The target was a DUF3592 domain-containing protein from an unclassified Flavobacterium, possibly just one domain of it.

Target sequence: MINKLILKEAQILNFLYLMFILGSLYAVYRGTHRQDYLKQNCEFTIGRAFEYTGTGGNNGFVAYKYFVNGSIYKGDVRRNFEKASPLGKYYVLKYSKIKPEISEIYLNEEVTDSGKIVKAGFKYQKE

Starting minibinder, 76 residues: SKEERIKSMKKFLAQLKEFDGQIQDLIDVLEDILDANADENLGPLDELLQFAQDFQEALRAYIEEVEEEIEEMENQ

The two are predicted to dock like this:
């Protein structure tokens, strides 16, 4: 009984470490893969930041949305707590023409020209 | 025995909490790197940070389940 219980718990712990290692490797691979798509076949448009997100309750990411060929897409970017809130504002965004769900928003490149914002697919008034 | 099972589960809980601490150390290092390089595109590190935070949240939920199970056994 005791040896069986101890073995089961050790197996669970080893499994958790293994899953963390494999998940970490996949996360790095996915991040690298996304950068490759953005380097080669990209296009620029405008994205709108709309919500703070993240796990663990610190909301360490900013969700944004953008349009490509009439379809809506979403992405995330790491929050900079030292800068003013980007929520409700519009920014330059780069996306992959091959996989438009892969994107990168530039929170240092705000867009305020309503004509450009409407042309990118947003309504005239703020969302 | 019940006492031996409780002791084994408390050792397991301590190991889970040690793992949580290791994940937090990684998170802290990643945040330091990303903050120091805020103007650079470090997408792979951003993805790793998000995964580590997600995994830690799941791990902490499991830790709470183990704590509750230990309490139940101690109250029986």
């Amino acid at each position: 009984m005791i040896n069986k219980l101890i073995l089961k718990e050790a197996q669970i712990l080893n499994f958790l470490y293994l899953m963390f290692i494999l998940g970490s490797l996949y996360a790095v691979y996915r991040g690298t893969h996304r950068q490759d798509y953005l380097k080669q076949n990209c296009e620029f448009t405008i994205g709108r930041a709309f919500e703070y997100t993240g796990t663990g309750g610190n909301n360490g990411f900013v969700a944004y949305k953008y349009f490509v060929n009439g379809s809506i897409y979403k992405g995330d970017v790491r929050r900079n707590f030292e800068k003013a809130s980007p929520l409700g504002k519009y920014y330059v965004l780069k996306y992959s023409k091959i996989k438009p769900e892969i994107s990168e928003i530039y929170l240092n490149e705000e867009v305020t020209d309503s004509g450009k914002i409407v042309k990118a697919g947003f309504k005239y008034q703020k969302e | 025995s019940k006492e031996e099972r409780i002791k084994s589960m408390k050792k397991f809980l301590a190991q889970l909490k040690e793992f949580d601490g290791q994940i937090q150390d990684l998170i802290d290092v990643l945040e330091d790197i990303l903050d120091a390089n805020a103007d650079e595109n470090l997408g792979p590190l951003d993805e790793l940070l998000q995964f580590a935070q997600d995994f830690q949240e799941a791990l902490r939920a499991y830790i709470e389940e183990v704590e509750e199970e230990i309490e139940e056994m101690e109250n029986q």

The site ran along a largely nonpolar helical face of the target, including Ile12, Leu16, Phe20 and Ala27. It extended to Arg30, Arg34 and Gln35, and to a patch of strands and loops bearing Thr55, Phe61 and Arg78. The binder met it with two helices and their connecting loop.

All structures and binding effects described here were computed, not measured. Each candidate was made by editing the parent, the best binder so far, and was compared with it.

## Candidate 1: Phe55Asp

Phe55, in the binder's second helix, lay against target Leu16, Met19 and Phe20. Replacing it with aspartate was predicted to leave binding about the same, so the parent stayed. Asp55 reached only Phe20, suggesting that the ring's wider contacts were dispensable.

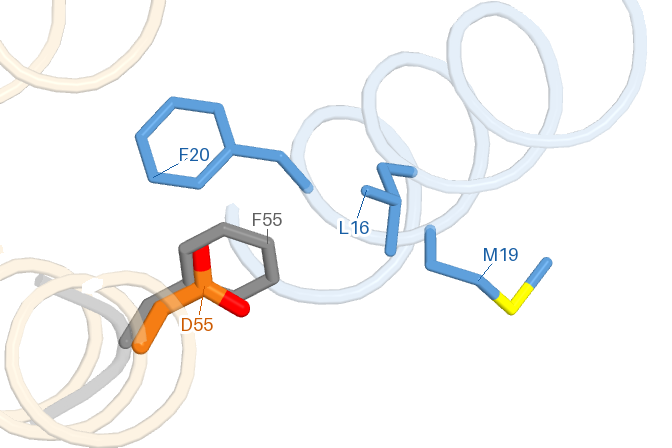
Phe55Asp, with the old side chain in gray, the new one in orange, and target Leu16, Met19 and Phe20 in blue. Here and below, any dashes link polar atoms that lie close in one sampled model; only those that persist from model to model count as bonds in the text.

## Candidate 2: Met9Leu/Phe12His/Gln22Met

In the first helix, Met9 grazed target Glu9, Phe12 rested on Glu9, Ile12 and Leu13, and Gln22 hydrogen-bonded to Tyr17. Predicted binding hardly moved, and the edits were dropped. Leu9 remained marginal, His12 lost Leu13, and Met22 had no lasting contact. The lost interactions may have contributed little.

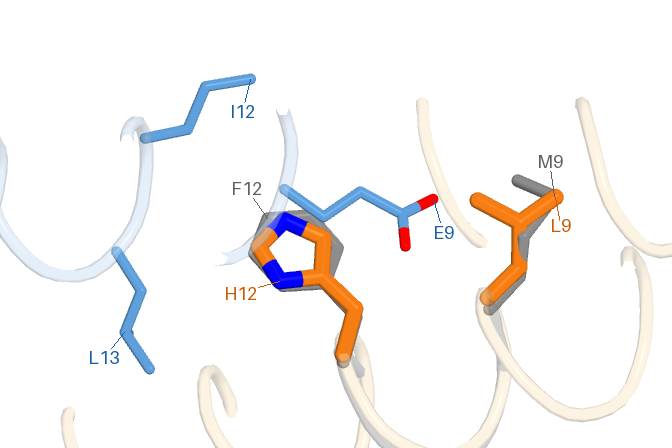
Phe12His and Met9Leu beside target Glu9, Ile12 and Leu13.

## Candidate 3: Arg5Phe

Arg5, near the binder's N-terminus, leaned on target Leu5. Phenylalanine made no real difference to predicted binding and was not kept. It touched the same leucine, apparently gaining nothing from being more hydrophobic.

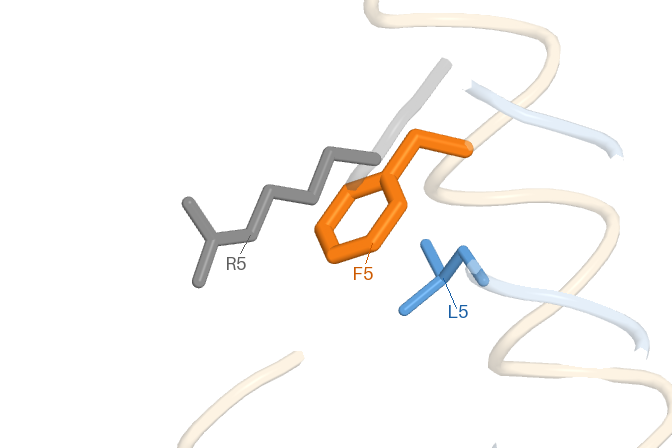
Arg5Phe beside target Leu5.

## Candidate 4: Glu47Asp/Gln50Arg/Asp54Glu

In the second helix, Glu47 touched target Ala27 and Gly31 and formed salt bridges with Arg30 and Arg34. Binder Gln50 lay on target Phe61, and Asp54 hydrogen-bonded to target Thr55. With binding predicted to be similar, the parent remained.

Arg50 gained a salt bridge to target Asp76, the shorter Asp47 lost both arginines, and Glu54 held Thr55 through a backbone hydrogen bond. Gain and loss may have cancelled.

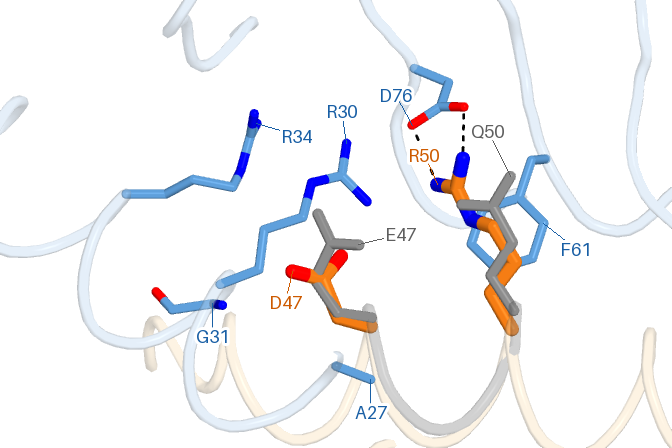
Glu47Asp and Gln50Arg with target Arg30, Arg34, Phe61 and Asp76.

## Candidate 5: Met9Leu/Glu47Asp/Asp54Glu

Met9 sat at the edge of target Glu9, Glu47 paired with Arg30 and Arg34, and Asp54 bonded to Thr55. The combination was predicted to neither strengthen nor weaken binding and was set aside. Asp47 kept the Arg34 bridge, Glu54 only brushed Thr55, and binder Arg5 gained a salt bridge to Glu9, perhaps offsetting the loss of Arg30.

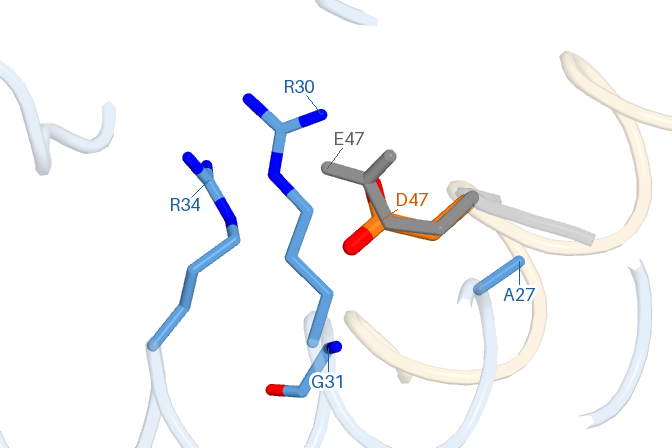
Glu47Asp among target Ala27, Arg30, Gly31 and Arg34.

## Candidate 6: Ser8His

Ser8, in the first helix, hydrogen-bonded to target Glu9. Histidine left modelled binding level and was not adopted. It preserved the bond, and both it and binder Met9 now pressed against Glu9. Extra packing around a charged side chain seemed to be worth little.

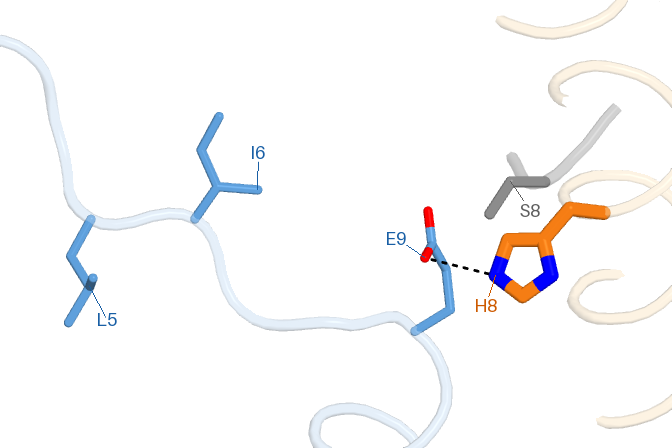
Ser8His near target Leu5, Ile6 and Glu9.

## Candidate 7: Leu34Pro

Late in the first helix, Leu34 met target Arg78 through packing and a backbone hydrogen bond. No clear change in binding was predicted, and leucine stayed. Pro34 lost contact and binder Asp35 lost its Arg78 salt bridge, but binder Glu31 and Leu49 reached target Asn58 and Phe61, respectively. Proline may have shifted the helix end, trading one set of contacts for another.

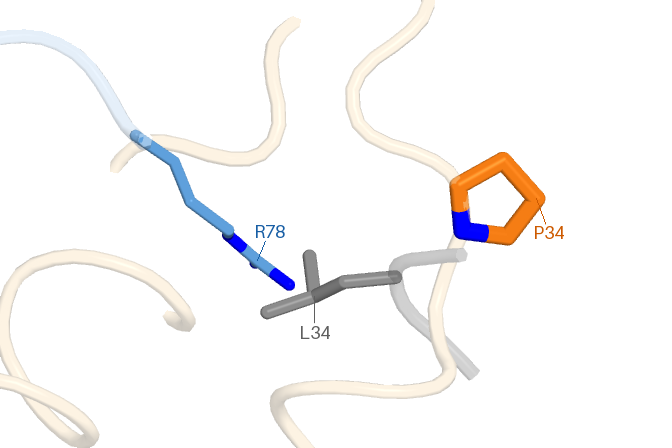
Leu34Pro beside target Arg78.

## Candidate 8: Glu47Gln

This edit removed the charge through which Glu47 paired with target Arg30 and Arg34. Binding was predicted to hold steady, and the parent was retained. Gln47 still lay on Ala27 and Gly31 without either salt bridge, implying that the charge was not essential.

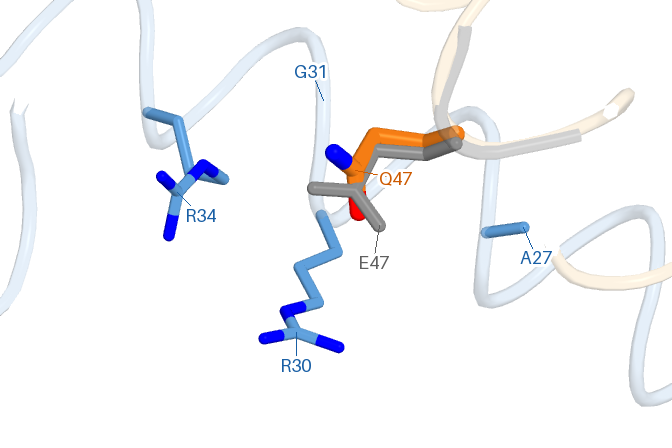
Glu47Gln with target Ala27, Arg30, Gly31 and Arg34.

## Candidate 9: Gly43His

Gly43, at the start of the second helix, made only glancing contact with target Gly31 and Gln35. Histidine was predicted to strengthen binding, and this candidate became the parent.

His43 settled against target Gly31, Gln35 and Leu38, while binder Asn41 lost its backbone hydrogen bond to Gln35 and Pro44 lost its packing there. The ring probably filled space that glycine had left empty, outweighing those losses.

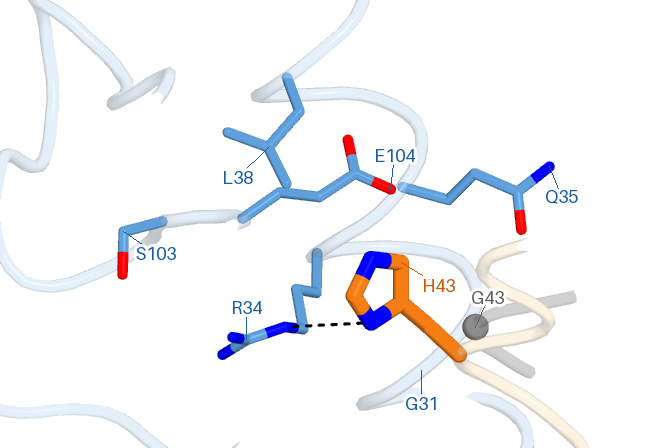
Gly43His with target Gly31, Gln35, Leu38 and Glu104.

## Candidate 10: Gln50Lys

Gln50 rested on target Phe61. The switch to lysine was predicted to strengthen binding and was carried forward. Lys50 kept Phe61 and added a salt bridge with target Asp76. Its hydrocarbon stem and positive tip likely suited this aromatic and acidic pair. Arginine had made the same bridge in candidate 4, where the accompanying edits may have masked a benefit.

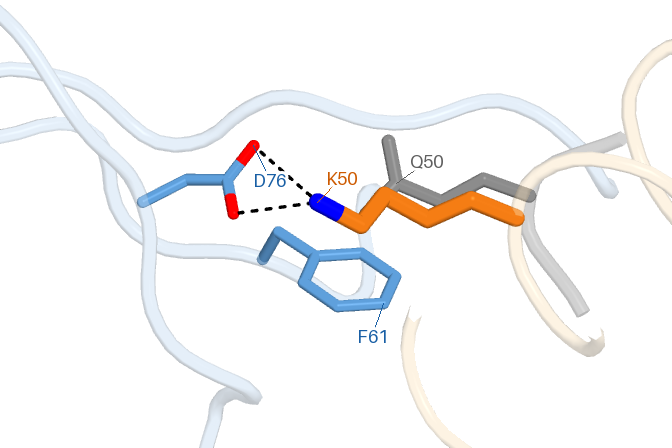
Gln50Lys beside target Phe61 and Asp76.

## Candidate 11: Arg5Gln

Arg5 still leaned on target Leu5. Predicted binding with glutamine was much the same, so the parent stood. Gln5 made no consistent target contact, another sign that this position mattered little.

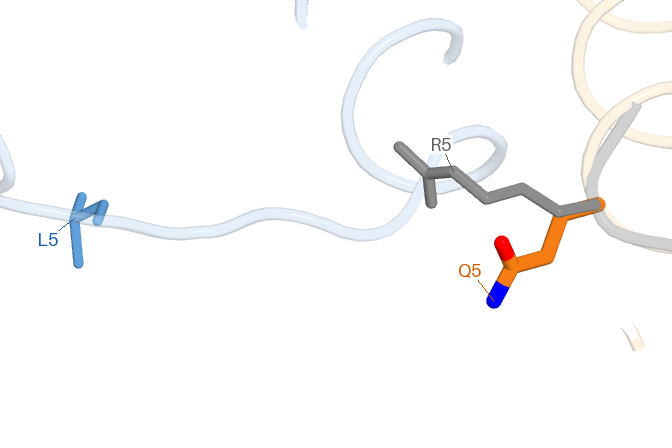
Arg5Gln near target Leu5.

## Candidate 12: Phe51His

Phe51, in the second helix, covered target Phe20, Gly23, Ser24 and Ala27. The edit was predicted to weaken binding and was discarded. His51 lost Ala27 but hydrogen-bonded to the Ser24 side chain and the backbone of Phe20 and Ser24. Those bonds probably did not repay the cost of burying a polar ring on a mostly nonpolar surface.

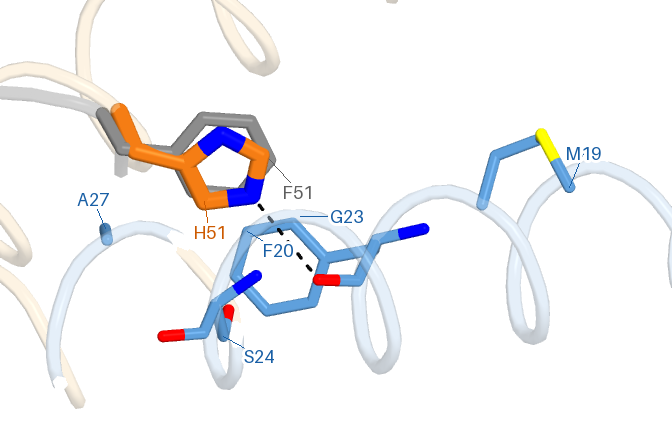
Phe51His against target Phe20, Gly23, Ser24 and Ala27.

## Candidate 13: Phe51Leu

The same ring, spanning target Phe20 to Ala27, was changed to leucine. Computed binding was essentially unchanged, and phenylalanine stayed. Leu51 preserved the packing, although binder Glu47 lost its bridge to target Arg30. Taken with the histidine result, this suggested that nonpolar character mattered more than aromaticity.

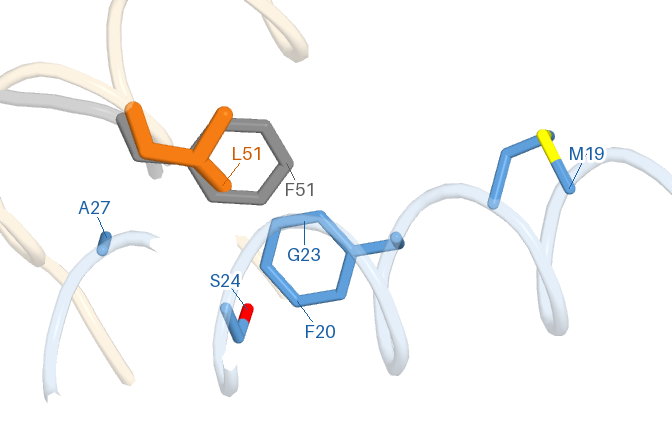
Phe51Leu against target Phe20, Gly23, Ser24 and Ala27.

## Candidate 14: Arg5Gln/Phe55Leu/Glu57Met

Arg5 touched target Leu5, binder Phe55 covered target Leu16, Met19 and Phe20, and Glu57 lay on target Thr55. Together the edits were predicted to strengthen binding, and all three entered the parent.

Gln5 and Met57 kept the same partners, while Leu55 retained only Phe20. Binder Gln22 gained packing on target Tyr17, but Ile23 and Ala52 lost target Phe20, and Phe51 lost Ala27. These contacts did not explain the gain. Methionine may have suited the threonine's methyl group, but no single edit could be credited.

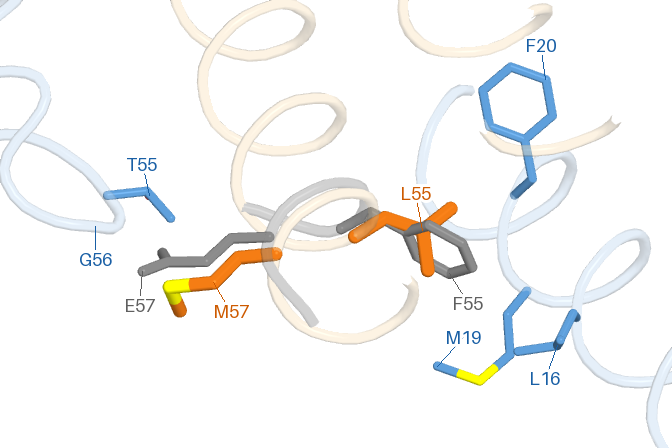
Phe55Leu and Glu57Met with target Leu16, Met19, Phe20 and Thr55.

## Candidate 15: Glu4Gln

Glu4, early in the first helix, sat against target Ile2. Removing its charge had no evident effect on predicted binding, and the edit was left out. Gln4 made the same contact, presumably because the two side chains have similar shapes.

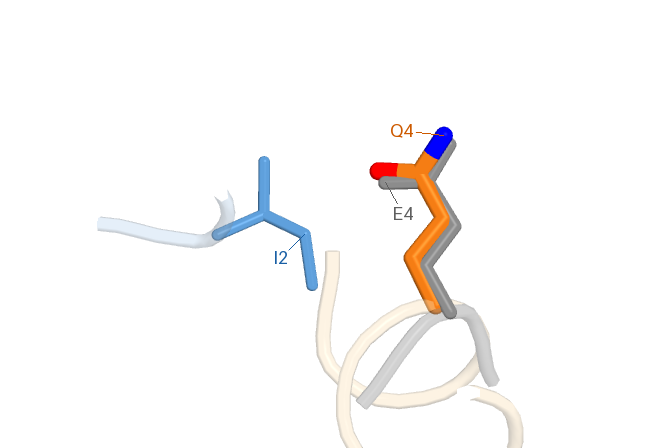
Glu4Gln beside target Ile2.

## Candidate 16: Leu49Glu/Asp54Glu/Tyr62Asp

Along the second helix, Leu49 touched target Phe61, Asp54 hydrogen-bonded to Thr55, and Tyr62 rested on Ile12. This set was predicted to weaken binding, leaving the parent in place.

Glu49 traded Phe61 for a salt bridge with target Arg78, Glu54 touched Thr55 without the hydrogen bond, and Asp62 had no stable contact. Binder Gln53 also reached Thr55. Replacing two packing residues with acids may have been the cost, though neither edit was tested alone.

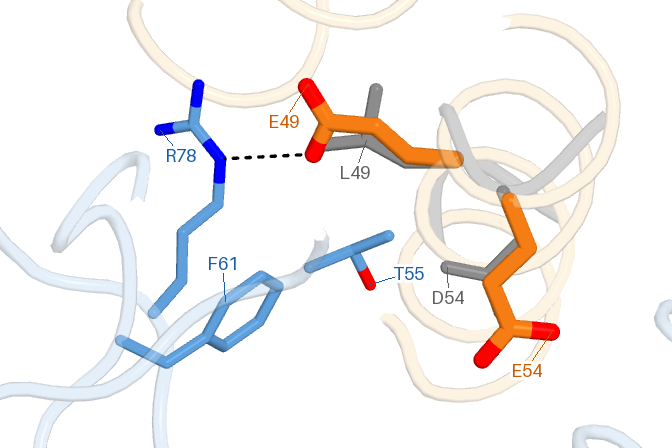
Leu49Glu and Asp54Glu with target Thr55, Phe61 and Arg78.

## Candidate 17: Glu47Ile/Lys50Leu/Tyr62Met

Glu47 and Lys50 formed salt bridges with target Arg30 and Asp76, respectively, and Tyr62 touched target Ile12. The edits were predicted to weaken binding greatly and were rejected.

Both bridges disappeared, although Ile47 lay on target Ala27 and Arg30, Leu50 on Phe61, and Met62 on Ile12 and Leu16. Among other shifts, binder His43 lost target Gly31 and Gln35. Since neutral Gln47 had been tolerated, the lost Asp76 pairing and disturbed His43 packing were plausible causes, but the effects could not be separated.

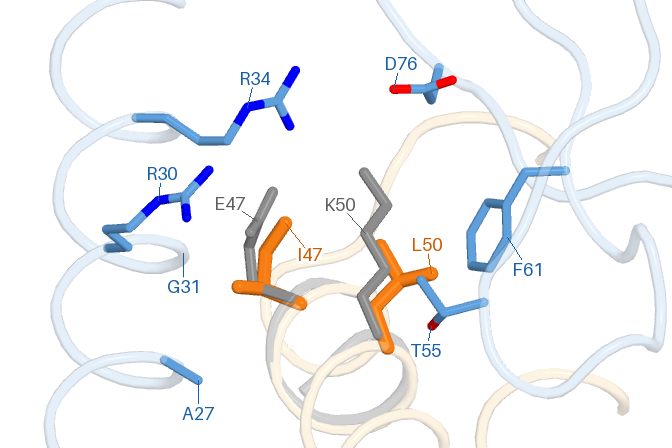
Glu47Ile and Lys50Leu with target Ala27, Arg30, Phe61 and Asp76.

## The best design

Candidate 14 was the best overall. It carried Arg5Gln/Gly43His/Gln50Lys/Phe55Leu/Glu57Met, which together were predicted to strengthen binding greatly over the starting design, with a confidently modelled interface.

Final sequence: SKEEQIKSMKKFLAQLKEFDGQIQDLIDVLEDILDANADENLHPLDELLKFAQDLQMALRAYIEEVEEEIEEMENQ

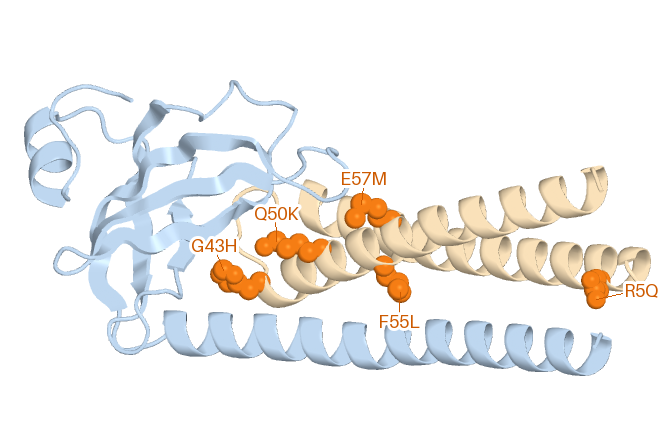
The final complex, with the target in pale blue, the binder in pale orange, and side chains that differ from the start as orange spheres.

## What the target wanted

The predictions favored a nonpolar binder face around target Phe20, supplied by Phe19, Leu26, Leu55 and either phenylalanine or leucine at position 51. The clearest gains came from histidine at binder position 43, against target Gly31, Gln35 and Leu38, and lysine at 50, across target Phe61 to Asp76. Binder Gln5, Leu55 and Met57 were favored only as a group, while positions 4, 5, 8 and 34 tolerated single edits without benefit.

The predictions argued against a polar ring at binder position 51, even one making new hydrogen bonds. They also disfavored acids at 49 and 62 combined with Glu54, and most strongly the joint replacement of Glu47, Lys50 and Tyr62 with nonpolar side chains.